Q: The target is a tail assembly chaperone from Hyphomicrobiales: MEQIPDEPEPLPGAELYLSAFHDLSGDRQYGAMGGAGPIPWLALDRWAGRAGLDGDDFDRLVRMVRAVDAEWLADQAERAEAERQRQKRD

The starting antibody Fv, with heavy (HC) and light (LC) chains each numbered sequentially, is: VH: EVQLVESGGGLVQPGGSLRLSCAASGFFLSLYRMHWVRQAPGKGLEWVASIVLFRGRISYADSVKGRFTISADTSKNTAYLQMNSLRAEDTAVYYCARLFAEEDGGIILRGLDYWGQGTLVTVSS VL: DIQMTQSPSSLSASVGDRVTITCRASQSVSNNVAWYQQKPGSAPSLLIYSASNLQSGVPSRFSGSRSGTDFTLTISSLQPEDFATYYCQQTYSIAPLTFGQGTKVEIK

Here is the predicted structure of the unmutated complex.
Amino acid sequence: MEQIPDEPEPLPGAELYLSAFHDLSGDRQYGAMGGAGPIPWLALDRWAGRAGLDGDDFDRLVRMVRAVDAEWLADQAERAEAERQRQKRD
Amino acid sequence: EVQLVESGGGLVQPGGSLRLSCAASGFFLSLYRMHWVRQAPGKGLEWVASIVLFRGRISYADSVKGRFTISADTSKNTAYLQMNSLRAEDTAVYYCARLFAEEDGGIILRGLDYWGQGTLVTVSS
Amino acid sequence: DIQMTQSPSSLSASVGDRVTITCRASQSVSNNVAWYQQKPGSAPSLLIYSASNLQSGVPSRFSGSRSGTDFTLTISSLQPEDFATYYCQQTYSIAPLTFGQGTKVEIK
């Protein structure tokens, strides 16, 4: 029986998920008005496949990257709102 | 299991300093927006400060700007609130809380879904 | 800053009563309102987010709704464990986060 190679040891902190987030940020779609959309699920699935993540590890990747992505999207909306308020005060 | 545990509260004289800690477990603190929210005895909830580590973004309530400093140590998964030049009106229970964000159909859903038990800071002569 | 005006400041009710608490935002916040329950000596806990979404583990007797800038928390049949203080919070602007002043629900 062949020995299965050890899986890559997961990063002890959040670095794996932030790395995935940064790699995948280029795959997001933008609306006609330039508003950012979420990282597509297919991009997450492909990234996970190349990283050798499946089962519970894949589920965790999706949850963590989506959490980071949702905060990024919220922050982008806040920055856009702050800029609108500044312009109204001109 | 997600948990937040505050510590470092106590009795201090006006003008004094304290450092509060918020130890997080069950999630990576660096992936979430974290807040300090305080509650004076018998009063309502007041936001104090927030930090989003992966965006490098920190914000303070006007009432604490220049006196309080929020920070975090990702290796310990712990957030901190350094409180200087304390005043009587800073007397409160201090909570740390996690603000979740979830994208759903172009809408961002948010709420403070986990809170610590709070740590009491009393500023008294 | 977005102000959240919560009413009433307190109310008395009996077990089984329908309780309604309202909160008005000083500007449009879309559905970005959360509701919290706080029992004496404890931290707040999340009940409702995004105006009407029930947090996991919260009993179905709690519900939230929106009409313009007016937001409502309803407890359809008050239980003994529901005697607490309730806070609304806008989540549209998160620096500052602003809370309503609270509604204390007391036993009649």

A: All structures and outcomes here are computed predictions, with no binding measured.

Q: What does HC Phe28Leu + Tyr32Leu do?

A: Predicted affinity falls sharply. In CDR-H1, Phe28 lies against target Gly13, Ala14 and Tyr17, and Tyr32 against target Ala67. With leucines, the model cannot place the antibody reliably. The broad rings may matter, though their effects cannot be separated.

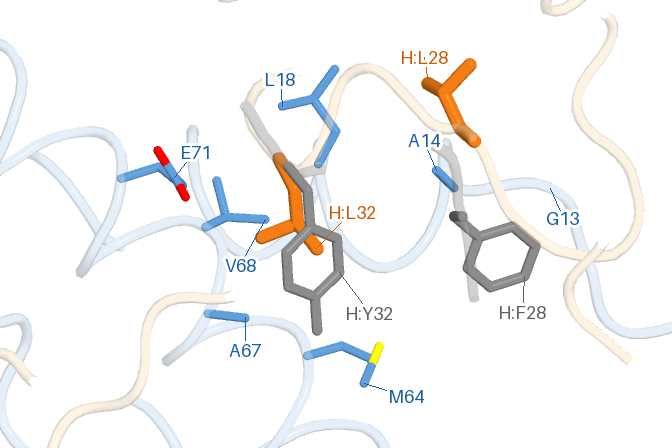
HC Phe28Leu + Tyr32Leu near target Gly13, Ala14 and Ala67, with old side chains gray, new ones orange and target residues blue. In every panel, a dashed line is a polar contact in that particular model; the discussion ignores those that don't recur across predictions.

Q: And HC Phe28Ala + Arg110Lys?

A: This is expected to be a much weaker binder, with no dependable pose. Alanine removes the Phe28 ring, while lysine keeps the charge of CDR-H3 Arg110 but may not reproduce its salt bridges to target Glu71 and Glu78.

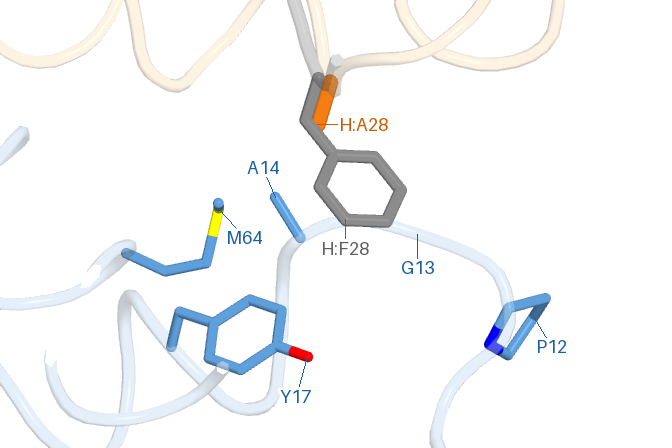
HC Phe28Ala, laid onto the baseline pose, near target Gly13, Ala14 and Tyr17.

Q: What about HC Ile108Thr?

A: Predicted affinity is far lower. Ile108 in CDR-H3 rests on target Leu73 and Ala74, a nonpolar patch that probably suits the smaller, polar threonine poorly. The variant's position on the target becomes uncertain.

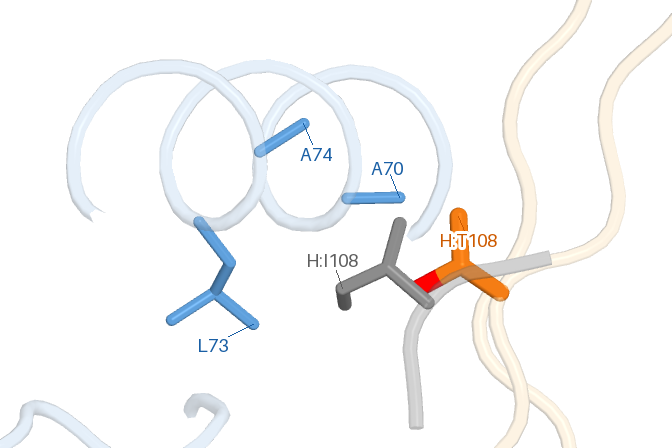
HC Ile108Thr beside target Ala70, Leu73 and Ala74.

Q: How does HC Phe28Asp + Arg55Ile fare?

A: Predicted affinity falls steeply, again without a trustworthy pose. Aspartate brings charge to a largely nonpolar site. In CDR-H2, isoleucine cannot replace Arg55's salt bridge to target Asp75 or its hydrogen bond to target Gln76. Either could be responsible.

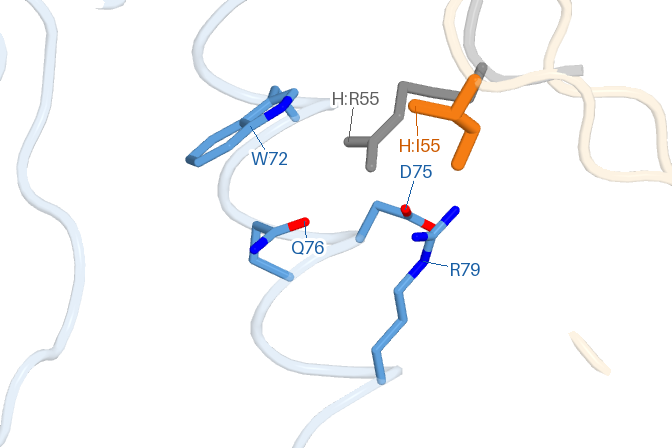
HC Arg55Ile, laid onto the baseline pose, near target Trp72, Asp75 and Gln76.

Q: What happens with HC Gly111Arg + LC Pro96Arg?

A: Predicted affinity rises greatly, and this variant becomes the baseline. Neither position, in CDR-H3 and CDR-L3 respectively, steadily touches the target before or after. Elsewhere, LC Ser93 gains a hydrogen bond to target Glu78, while HC Arg33 and Arg110 each lose a salt bridge. The contacts do not explain the gain; altered loop shape or extra positive charge facing an acidic target might.

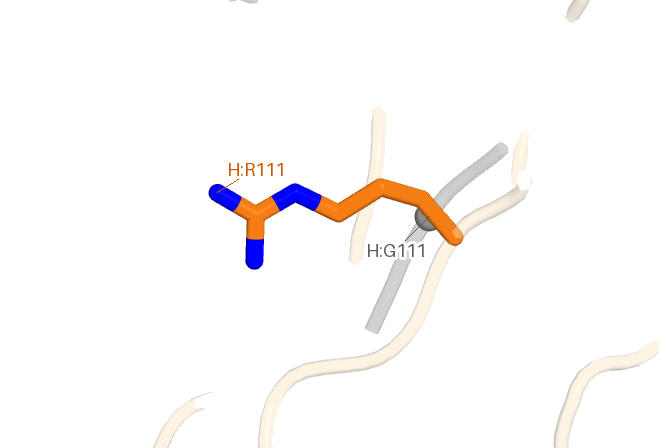
HC Gly111Arg, with no target residue close enough to be drawn.

Q: What does HC Phe54Tyr do?

A: Predicted affinity is higher, so tyrosine is carried forward. This CDR-H2 ring keeps target Leu18, Phe21 and Val68 and trades Glu71 for His22, whose polar side chain may suit the added hydroxyl. HC Arg55 gains a salt bridge to target Glu71 but loses its hydrogen bond to Gln76.

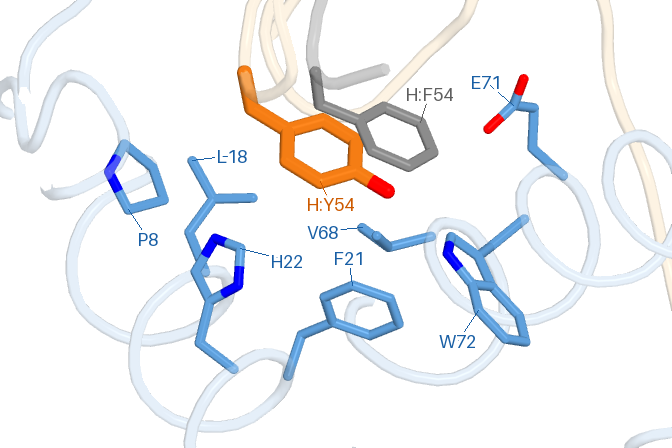
HC Phe54Tyr among target Leu18, Phe21, His22, Val68 and Glu71.

Q: And HC Leu53Ala + Tyr54Trp + LC Ala95Ser?

A: This is expected to be a stronger binder, and all three substitutions enter the baseline. Trp54 keeps the tyrosine's partners and also reaches target Trp72. LC Ser95 hydrogen-bonds to target Glu78, which alanine only grazes. HC position 53 has no lasting contact either way. The larger ring and new hydroxyl plausibly help, but neither is isolated.

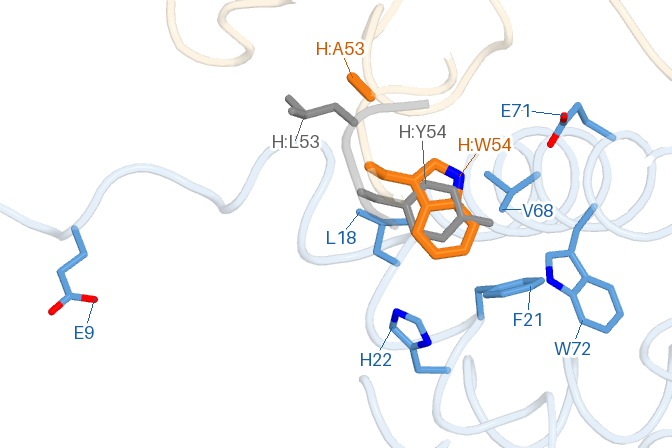
HC Tyr54Trp + Leu53Ala near target Leu18, Phe21, His22 and Trp72.

Q: What about LC Ile94Gly?

A: Predicted affinity falls. The backbone hydrogen bond to target Glu78 survives, but isoleucine's packing against target Glu71, Ala74 and Asp75 disappears. The side chain therefore seems to contribute by covering this helix face.

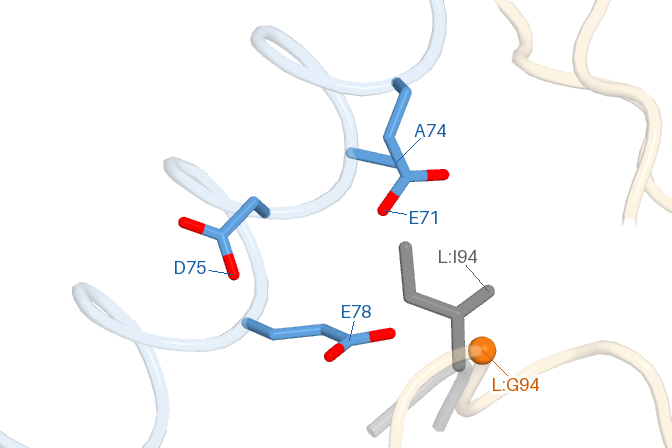
LC Ile94Gly beside target Glu71, Ala74, Asp75 and Glu78.

Q: How does HC Arg55Leu fare?

A: It is expected to be a far weaker binder. Arginine forms salt bridges with target Glu71 and Asp75 and leans on Trp72, whereas leucine merely rests against Asp75. Leaving those acids without this positive partner is a likely cost.

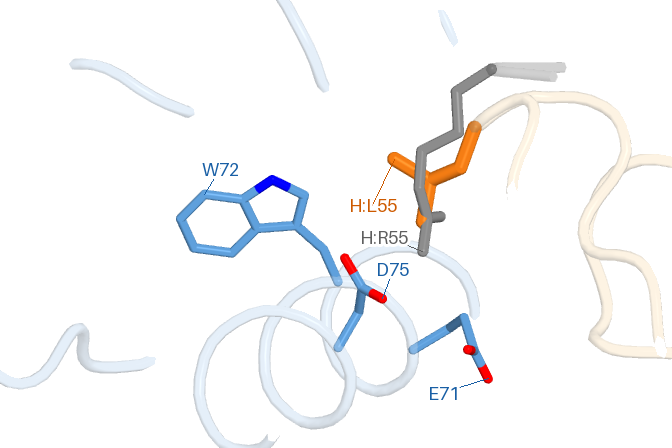
HC Arg55Leu near target Glu71, Trp72 and Asp75.

Q: What comes of HC Arg33Phe + LC Tyr92Val + Ile94Val?

A: Predicted affinity is lower. HC Phe33 touches target Glu71 and Asp75 but cannot form arginine's salt bridges to them. LC Val94 loses isoleucine's contact with target Glu71, and LC position 92 is marginal with either residue. The lost charge is a plausible cause, though not isolated.

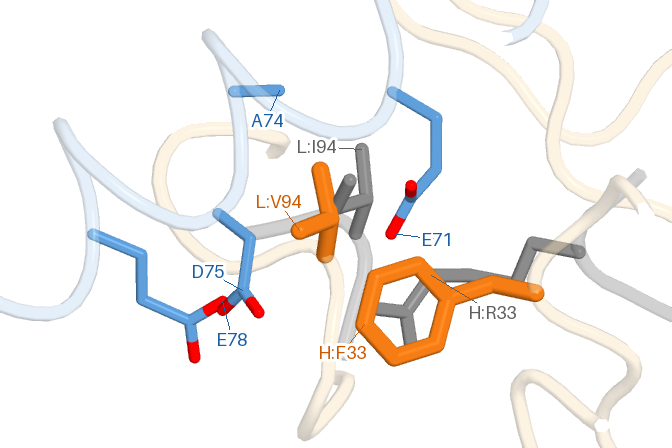
LC Ile94Val + HC Arg33Phe near target Glu71, Ala74, Asp75 and Glu78.

Q: And HC Leu31Phe + Arg55Gln + Arg57Thr?

A: Predicted affinity falls. Phe31 keeps leucine's contacts with target Ala14, Tyr17, Leu18 and Val68 and adds Met64. However, Gln55 and Thr57 only brush the target, and both arginines' salt bridges are gone, which probably outweighs any added packing.

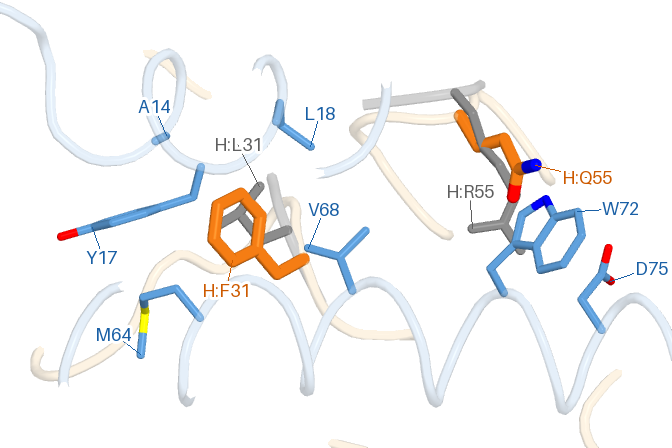
HC Leu31Phe + Arg55Gln near target Tyr17, Leu18, Met64, Trp72 and Asp75.

Q: What does HC Trp54Phe + Arg55Leu do?

A: The variant is expected to be a weaker binder. Phe54 keeps target Leu18 and Val68 and picks up Glu71, but loses Phe21, His22 and Trp72. Leu55 again forfeits the salt bridges. The drop is smaller than with Arg55Leu alone, which the contacts do not explain.

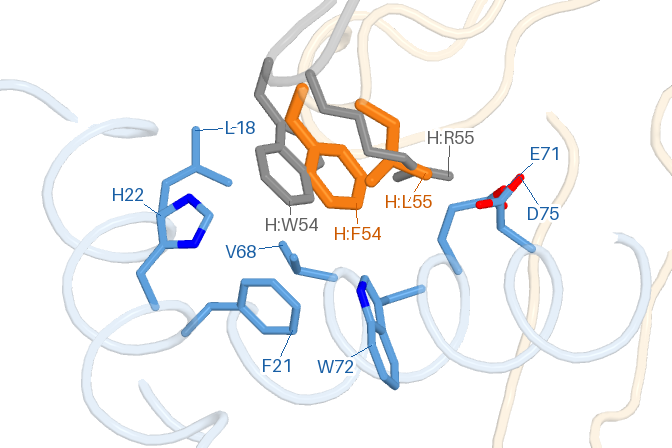
HC Trp54Phe + Arg55Leu near target Phe21, His22, Glu71, Trp72 and Asp75.

Q: What about HC Val52Ala + Phe100Thr?

A: Predicted affinity is much lower. Position 52 only skims target Glu71 before and after, and threonine loses Phe100's faint contact with target Ala67. So little direct change suggests that these residues support the loops, and indeed HC Arg55 loses its salt bridge to target Glu71.

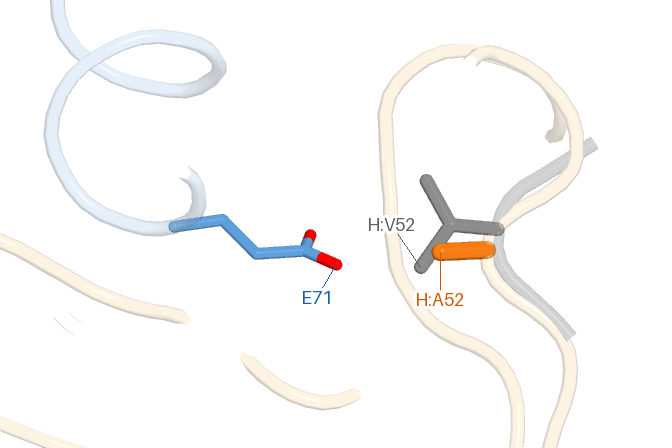
HC Val52Ala beside target Glu71.

Q: How does HC Trp54Phe + LC Ser95Ala fare?

A: Predicted affinity falls a long way. HC Phe54 again misses target Phe21, His22 and Trp72, and LC Ala95 cannot make serine's hydrogen bond to target Glu78. Both losses may contribute.

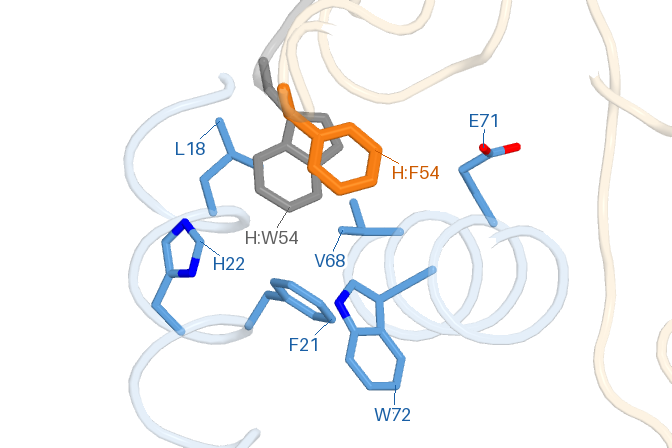
HC Trp54Phe among target Leu18, Phe21, His22, Val68 and Trp72.

Q: And HC Phe28Tyr + Leu31Ala + LC Ser93Asp?

A: This is expected to be a much weaker binder, and the model settles on no reliable arrangement. HC Tyr28 adds a hydroxyl where phenylalanine meets target Gly13, Ala14 and Tyr17, while Ala31 removes most of leucine's nonpolar bulk. LC Asp93 replaces a hydrogen-bond partner of target Glu78 with a like charge. Any of these could hurt.

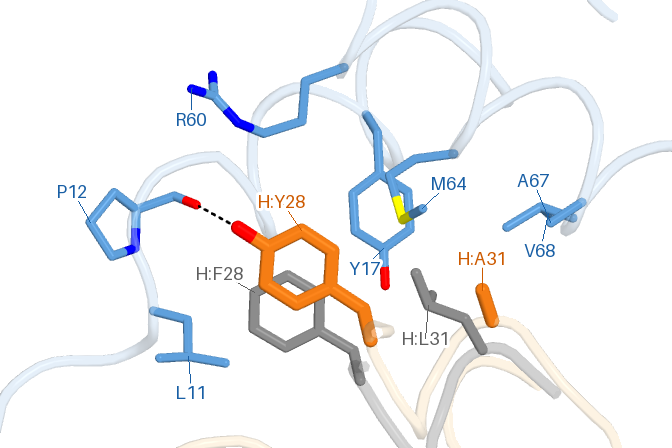
HC Phe28Tyr + Leu31Ala near target Tyr17, Met64, Ala67 and Val68.

Q: What happens with HC Trp54Phe + Arg55Leu + LC Thr91Asn?

A: Predicted affinity is lower than the baseline's. The HC pair sheds the same packing and salt bridges as before. LC position 91 stays out of steady contact, and asparagine makes no evident difference.

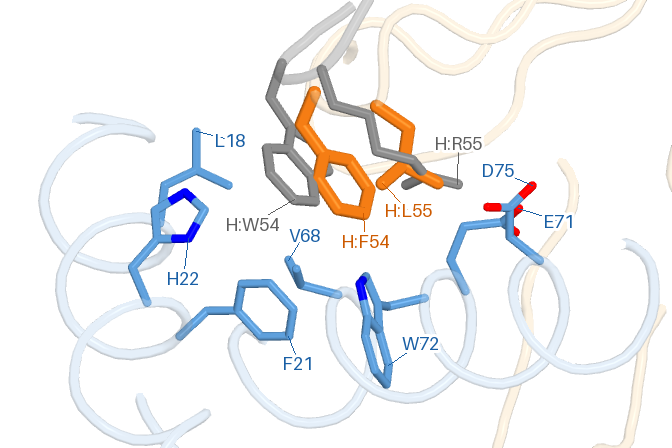
HC Trp54Phe + Arg55Leu near target Leu18, Val68, Glu71, Trp72 and Asp75.

Q: What does HC Val52Phe do?

A: Predicted affinity falls sharply. Phenylalanine presses against target Glu71 and Asp75, where valine hardly reaches, but HC Leu31 loses target Ala14, Tyr17 and Val68. The bulky ring probably shifts the antibody away from its nonpolar patch.

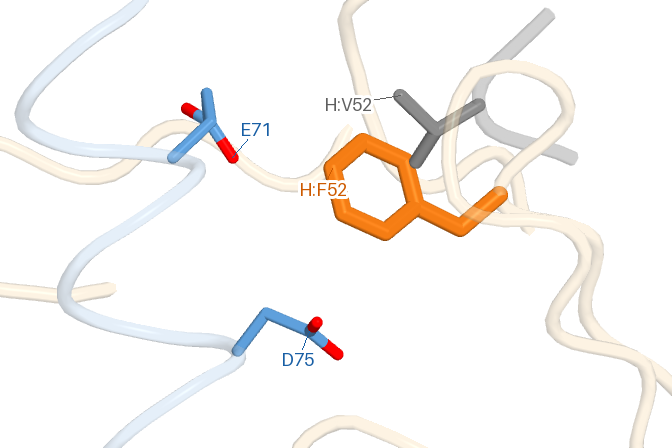
HC Val52Phe beside target Glu71 and Asp75.

Q: Which design is best overall?

A: It is the baseline carrying HC Leu53Ala + Phe54Trp + Gly111Arg + LC Ala95Ser + Pro96Arg. Its predicted affinity is far higher than the starting design's, and its interface is modelled with confidence.

Its sequence is: VH: EVQLVESGGGLVQPGGSLRLSCAASGFFLSLYRMHWVRQAPGKGLEWVASIVAWRGRISYADSVKGRFTISADTSKNTAYLQMNSLRAEDTAVYYCARLFAEEDGGIILRRLDYWGQGTLVTVSS VL: DIQMTQSPSSLSASVGDRVTITCRASQSVSNNVAWYQQKPGSAPSLLIYSASNLQSGVPSRFSGSRSGTDFTLTISSLQPEDFATYYCQQTYSISRLTFGQGTKVEIK

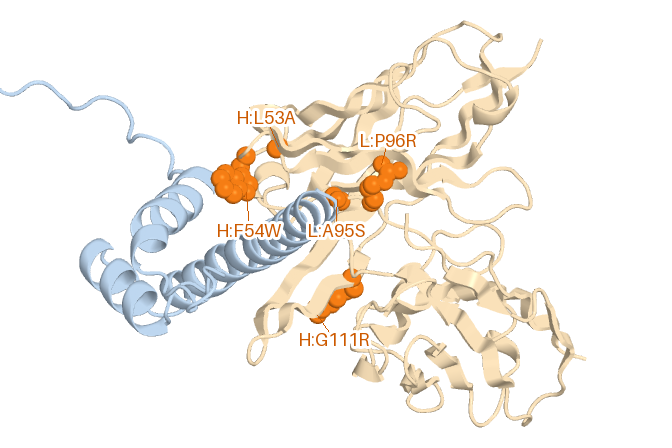
The whole final complex, with the target pale blue, the binder pale orange and side chains that differ from the start as orange spheres.

Q: What does this target want from a binder?

A: The predictions favor nonpolar cover alongside positive charge. HC Phe28 and Leu31 cover the target around Ala14 and Tyr17, and a large aromatic at HC 54, tryptophan in the best design, spans target Leu18, Phe21, His22, Val68 and Trp72. Isoleucines suit HC 108, against target Leu73, and LC 94, against target Ala74.

Target Glu71 and Asp75 favor arginines, most clearly HC Arg55, with Arg33 and Arg57 alongside. Target Glu78 takes hydrogen bonds from LC Ser93, Ser95 and the backbone of LC 94. HC Arg111 and LC Arg96 are favored as a pair, apparently indirectly.

The predictions argue against neutralizing the interface arginines, shrinking the nonpolar contacts or crowding HC 52. Every variant replacing HC Phe28 also fares badly, though each carries other substitutions.